# Redesigning a minibinder for a MerR-type domain

The target is an HTH merR-type domain-containing protein from Bacillota.

Target sequence: MEPDIYALSKAGFSKEQIEKITRCDDKEIQIRMLRKCRYQLLDEIHGKQQSLDEIDYIICKMKEQK

Starting binder: SDEEIERLEKLLAIVARVMRSVSELIRQLRHLIEIFKAIGSEELEEEIKELEEVLEEARKRYRELYKIFRELAEEYSEALEREAEESQ

Backbone model:
């Protein structure tokens, strides 16, 4: 299995991460590196849910001032 | 009022910034899913399913933001019209 460098870049991996993943011959280590990226991406998505809550709050405050 | 207009401008900018961020995360997540599928390991099947569910949630969130943005843009246009009439 050889991960595509282009796909890794589009998934948000840094050049350093891509080099580590593509040079690694151990499938288990490659999967572990990909899971770390998965965790980071899910954490970012969770943070955007918090941004939605902030937007809802601001809209609610605007309606009270009317 | 000038305060209402400024608040709406700020909120539109915030929503637009979040929409751009969610769109980028959707793109990154799609590519991550394709990478996991390309590996073809059975041990990743449950993780792929979880990622696809998160992708659908992110798409729903984007649609919610789009609706909010359009509603705020309409309110902003109406506020500008009211301010112009009051300044006659």
């Amino acid at each position: 299995m050889e991960p595509d460098i282009y796909a890794l870049s589009k998934a948000g991996f840094s050049k350093e991460q891509i080099e580590k993943i593509t040079r690694c011959d151990d499938k288990e280590i490659q999967i572990r590196m990909l899971r770390k990226c998965r965790y980071q991406l899910l954490d970012e998505i969770h943070g955007k849910q918090q941004s939605l809550d902030e937007i809802d709050y601001i809209i609610c405050k605007m309606k009270e001032q009317k | 009022s000038d305060e209402e207009i400024e608040r709406l401008e700020k909120l539109l900018a915030i929503v637009a910034r979040v929409m751009r961020s969610v769109s980028e995360l959707i793109r990154q997540l799609r590519h991550l899913i394709e990478i996991f599928k390309a590996i073809g390991s059975e041990e990743l099947e449950e993780e792929i399913k979880e990622l696809e569910e998160v992708l659908e949630e992110a798409r729903k969130r984007y649609r919610e933001l789009y609706k909010i943005f359009r509603e705020l843009a309409e309110e902003y246009s109406e506020a500008l019209e009211r301010e112009a009439e009051e300044s006659q």

All structures and outcomes here are computed predictions, and none has been tested experimentally.

1. What does Val15→Thr/Ile39→Met do to the starting binder? Val15 rests on the target's Ile55, and Ile39 on its Met1 and Ile31. Predicted affinity increases, making this the incumbent, the design to beat. Thr15 only grazes Ile55, while Met39 reaches the target's Pro3, Lys27 and Leu34, with a backbone hydrogen bond to Lys27. Methionine's flexible reach may suit this patch.

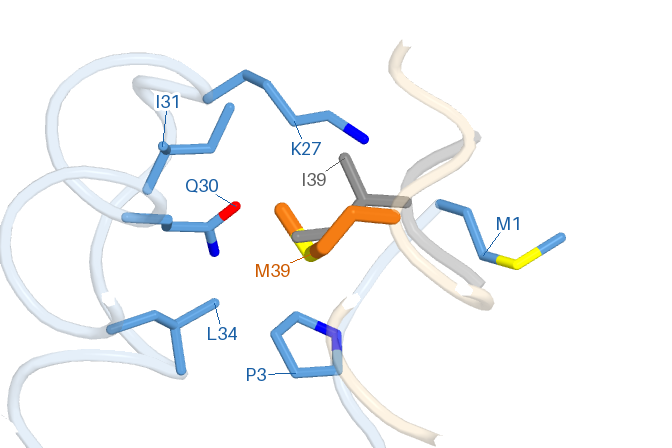
Ile39→Met near the target's Pro3, Lys27 and Leu34, with the old side chain gray, the new one orange and target residues blue. Here and below, any dashes link polar atoms that lie close in one sampled model; the text counts only contacts that most of the models share.

2. How does Leu11→Tyr/Leu44→Ile/Glu47→Gln fare? Leu11 packs against the target's Ile58 and Met62, Leu44 brushes its Ile31 and Arg35, and Glu47 forms a salt bridge with Arg35. The variant is predicted to bind far worse and is dropped. No reliable pose emerges, so lost charge pairing and altered packing are only suspects.

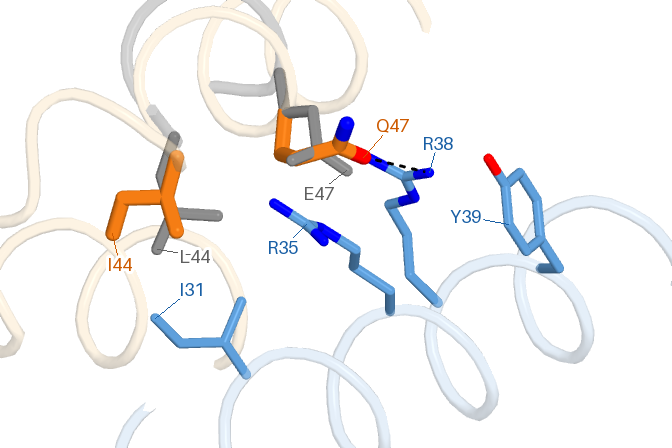
Glu47→Gln and Leu44→Ile by the target's Ile31, Arg35 and Arg38.

3. What about Ala58→Asp/Leu65→Met? Ala58 skims the target's Gln49, and Leu65 lies against its Leu52. This pair is predicted to bind more tightly and becomes the incumbent. Met65 keeps Leu52, Asp58 remains peripheral, and the binder's Arg7 picks up the target's Met62. A small resettling of the helices may be responsible.

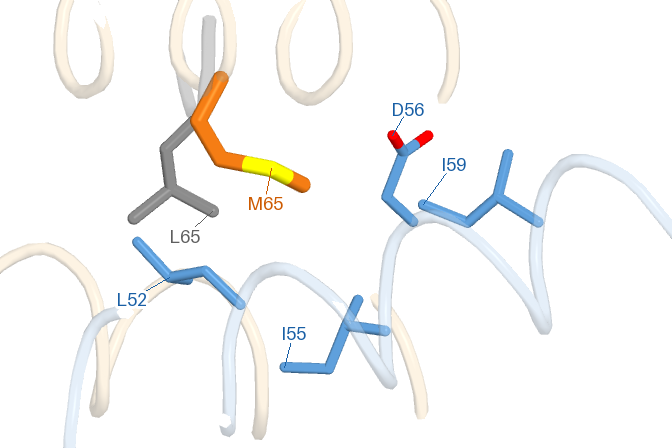
Leu65→Met beside the target's Leu52 and Ile55.

4. What happens with Phe36→Asn/Leu44→Phe? Phe36 covers the target's Leu34 and Arg38, while Leu44 meets its Ile31. Predicted affinity decreases sharply, and the incumbent stays. The binder's placement becomes uncertain. Asparagine offers little nonpolar surface, and a ring at 44 might crowd its neighbors.

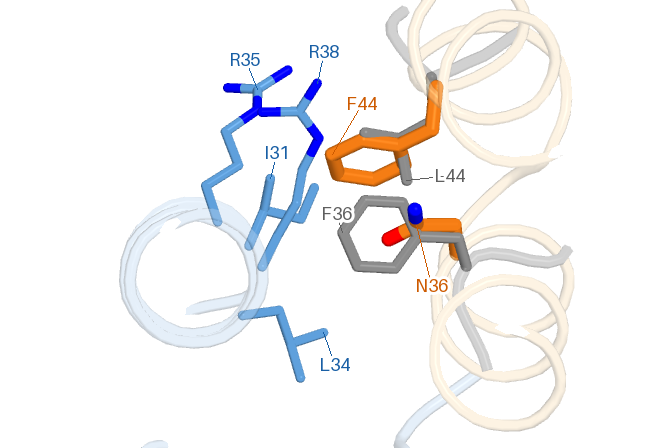
Phe36→Asn and Leu44→Phe laid onto the earlier pose, near the target's Ile31, Leu34 and Arg38.

5. What comes of Leu11→His/Leu44→Ala? These leucines touch the target's Ile58 and Met62, and its Ile31, respectively. The pair is predicted to be very damaging and is discarded. His11 keeps the same partners, but Ala44 loses steady contact. A polar ring on a greasy patch, a gap beside Ile31, or both could explain the loss.

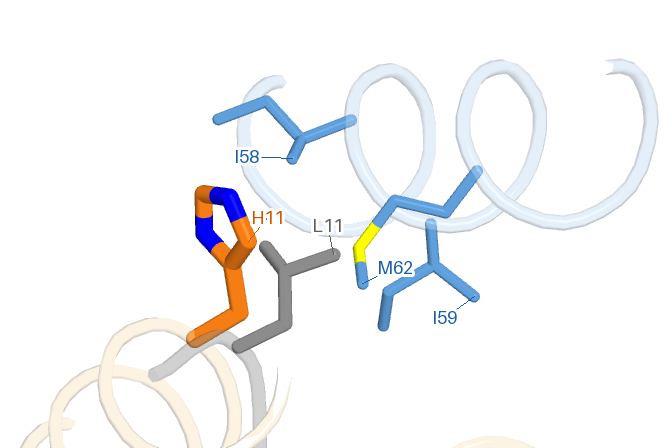
Leu11→His among the target's Ile58, Ile59 and Met62.

6. Does Leu8→Tyr/Phe36→Tyr matter? Leu8 leans on the target's Met62, and Phe36 on its Leu34 and Arg38. Predicted binding is about the same, so the incumbent holds. Both tyrosines inherit the old contacts, suggesting that each site has room for the ring and its hydroxyl.

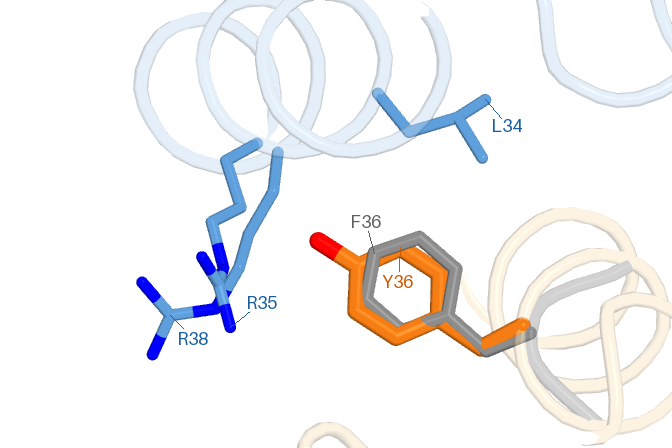
Phe36→Tyr against the target's Leu34 and Arg38.

7. Where does Arg7→Tyr/Ile35→Ala lead? Arg7 lies along the target's Met62, and Ile35 nestles among its Pro3, Ala7, Leu8 and Leu34. The substitutions are predicted to be harmless, without displacing the incumbent. Tyr7 retains Met62, but Ala35 keeps only Leu8. The binder's Leu32 gains the target's Ala11, Cys37 and Leu41, perhaps compensating.

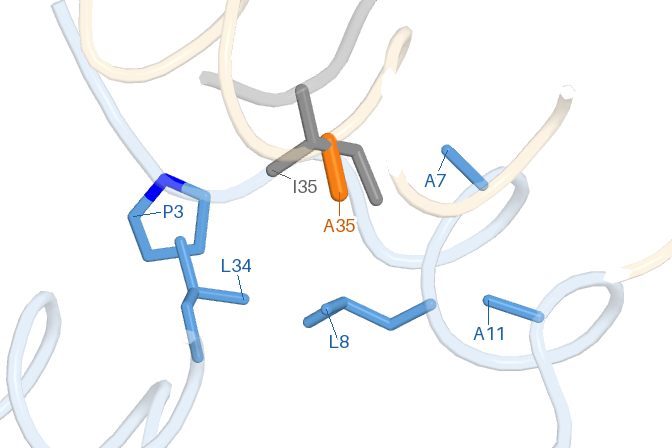
Ile35→Ala near the target's Pro3, Ala7, Leu8 and Leu34.

8. How about Arg7→Gln/Ser41→Ala/Asp58→Thr? Arg7 contacts the target's Met62, Ser41 grazes its Lys27 and Ile31, and Asp58 its Ile45 and Gln49. Predicted affinity hardly moves, and the incumbent remains. Gln7 lets go and Ala41 stays marginal, while Thr58 packs against Ile45 and hydrogen-bonds to Gln49. Gains and losses may cancel.

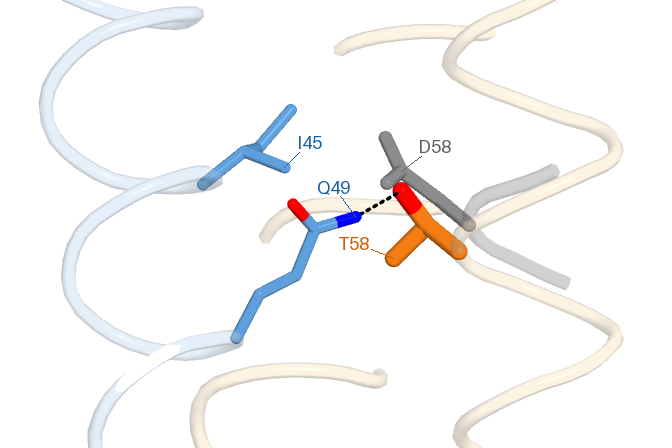
Asp58→Thr beside the target's Ile45 and Gln49.

9. What follows from Gln28→Phe/Met39→Leu/Glu47→Tyr? Gln28 sits against the target's Ala11, Gly12 and Leu41, and Met39 against its Pro3, Lys27, Ile31 and Leu34. Glu47 pairs with the target's Arg35 and Arg38. The variant is predicted to bind much more weakly and is set aside. Its pose is unreliable, but as in round 2, removing the acid at 47 is a plausible contributor.

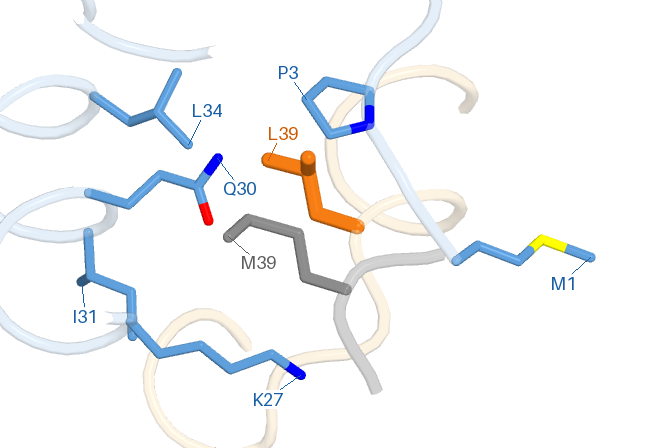
Met39→Leu near the target's Pro3, Lys27, Ile31 and Leu34.

10. And Leu8→Tyr/Gln28→Arg/Ile35→Val? Leu8 touches the target's Met62, Gln28 its Ala11, Gly12 and Leu41, and Ile35 the patch around its Leu8. The trio is predicted to be advantageous and takes over as incumbent. Arg28 keeps the packing, adding a salt bridge to the target's Glu44 and a hydrogen bond to Ala11's backbone. Tyr8 hydrogen-bonds to the target's Lys66, and Val35 retains most of its patch. The added polar links probably help, though no substitution can be credited alone.

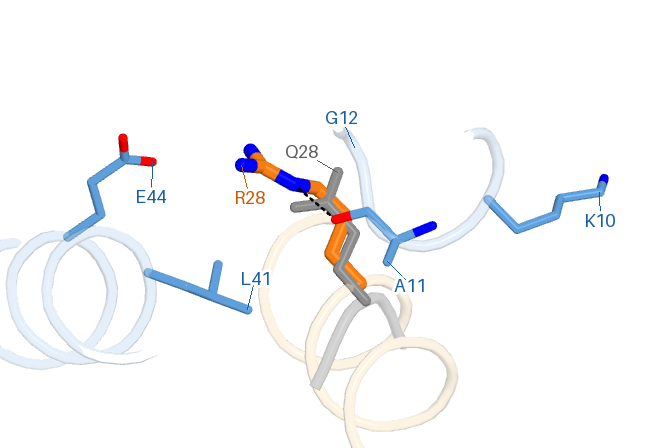
Gln28→Arg near the target's Ala11, Gly12, Leu41 and Glu44.

11. What is the effect of Phe36→Tyr/Asp58→His? Phe36 packs against the target's Leu34, Arg35 and Arg38, while Asp58 brushes its Ile45 and Gln49. The pair is predicted to be tolerated but no better, and is not kept. Tyr36 hydrogen-bonds to Leu34's backbone, and His58 to Gln49. Such bonds may merely replace bonds to water.

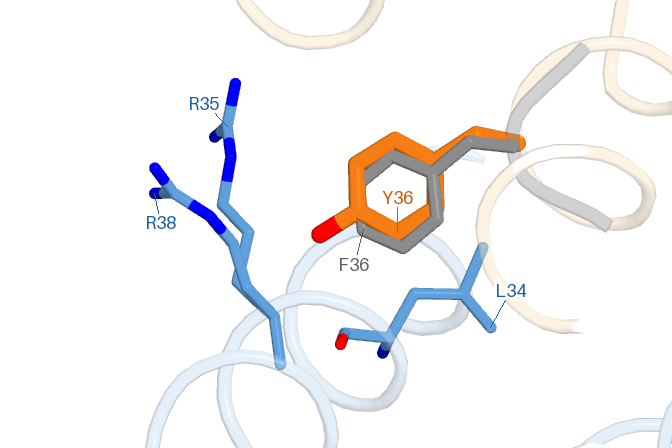
Phe36→Tyr by the target's Leu34, Arg35 and Arg38.

12. How does Thr15→Val/Leu44→Met/Arg61→Gln compare? Thr15 meets the target's Ile55 and Leu44 its Ile31, while Arg61 lies on its Gln49 and pairs with its Asp53. Predicted affinity decreases steeply, leaving the incumbent in place. Val15 and Met44 keep their partners, but Gln61 trades its contacts for the target's Leu52. The lost salt bridge may matter, although Leu44 has also changed again.

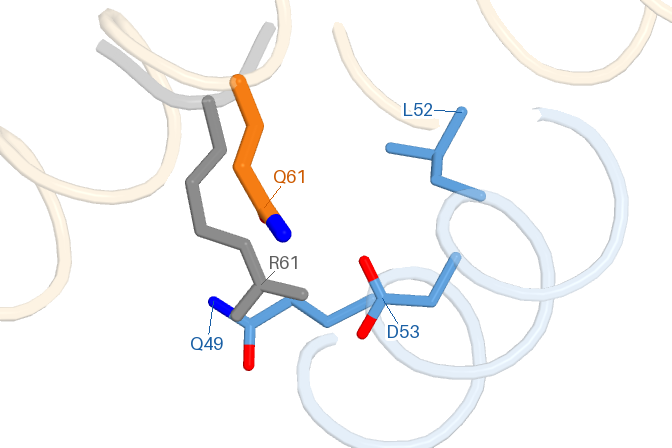
Arg61→Gln near the target's Gln49, Leu52 and Asp53.

13. What does Glu4→Leu/Arg27→Thr/Leu51→Met bring? Glu4 skims the target's Lys66, Arg27 has no steady partner, and Leu51 rests on the target's Arg38 and Leu42. This variant is predicted to bind better and is the new incumbent. Leu4 and Thr27 just reach the target's Met62 and Lys10, respectively. Met51 keeps Arg38, which gains a salt bridge from the binder's Glu50. That pairing may help, as may removing a positive charge near Lys10.

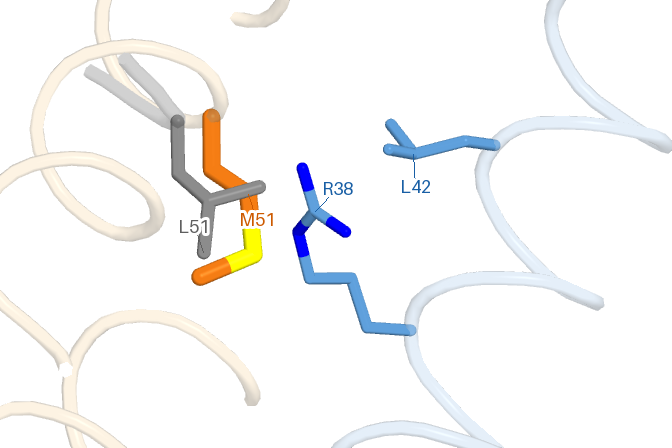
Leu51→Met beside the target's Arg38 and Leu42.

14. Does Phe36→Tyr/Glu75→Gln shift anything? Phe36 lies over the target's Leu34 and Arg38, and Glu75 bridges to its Lys63 and Lys66. Predicted binding is essentially unchanged, so the incumbent stands. Tyr36 again bonds to Leu34's backbone, while Gln75 gives up the salt bridges, which apparently contribute little.

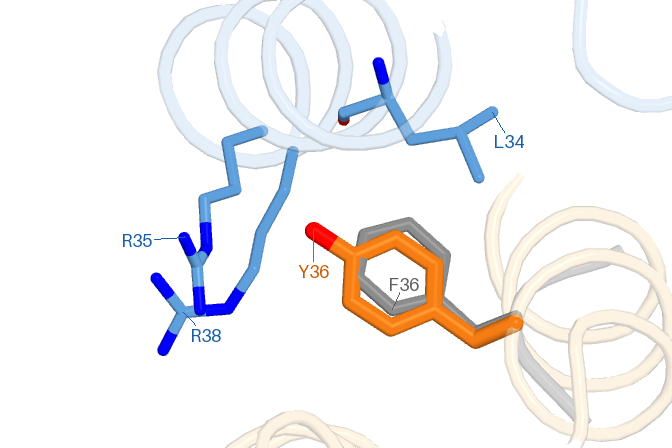
Phe36→Tyr alongside the target's Leu34 and Arg38.

15. What about Leu4→Phe/Glu71→Leu? Leu4 has only glancing contact with the target's Met62, as does Glu71 with its Lys63. The pair is predicted to be neutral and is not adopted. Neither newcomer holds a steady contact, so these positions probably lie outside the main interface.

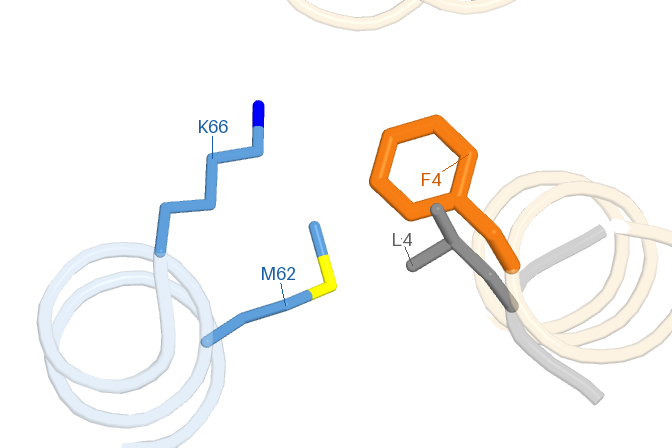
Leu4→Phe near the target's Met62 and Lys66.

16. How does Glu34→Trp/Glu47→Asp/Arg61→Thr turn out? Glu34 brushes the target's Ala7, and Glu47 pairs with its Arg35 and Arg38. Arg61 contacts the target's Gln49 and Leu52 and bridges to its Asp53 and Asp56. The combination is predicted to be harmful and is rejected. Trp34 stays peripheral and Asp47 preserves the salt bridges, but Thr61 scarcely reaches the target. Losing the arginine is the likeliest cause, consistent with round 12.

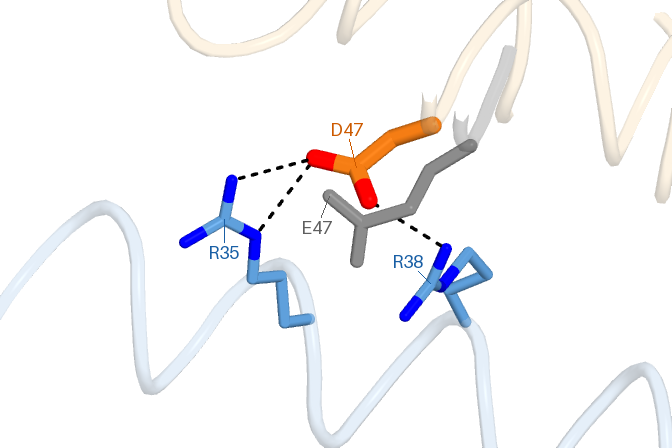
Glu47→Asp facing the target's Arg35 and Arg38.

The best design comes from round 13 and carries the substitutions of rounds 1, 3 and 10 too. It is predicted to bind far more tightly than the starting binder, with a confidently modelled interface.

Final binder: SDELIERYEKLLAITARVMRSVSELITRLRHLIEVFKAMGSEELEEEIKEMEEVLEEDRKRYREMYKIFRELAEEYSEALEREAEESQ

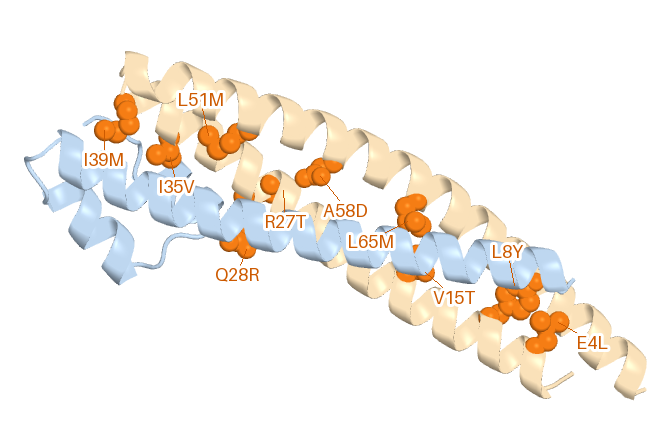
The final complex, with the target pale blue, the binder pale orange and side chains that differ from the start as orange spheres.

For this target, the predictions favor a long nonpolar face. The binder's Leu11, Ile14, Val18 and Met65 cover the target's Leu52, Ile55, Ile58 and Ile59, while its Leu25, Leu29 and Val54 cover Leu41, Leu42 and Ile45. The target's Leu34 takes a small hydrophobic residue from binder position 35, phenylalanine or tyrosine from 36, and methionine from 39.

Around that face, they favor complementary charges: the binder's Arg28 toward the target's Glu44, its Arg61 toward Asp53 and Asp56, and acids at 47 and 50 toward Arg35 and Arg38. Binder positions 4, 7, 58, 71 and 75 look forgiving.

They argue against replacing the binder's Leu11, Leu44 or Arg61, neutralizing Glu47, or removing the ring at 36. Every such variant is predicted to bind worse, though each carries other substitutions that may share the blame.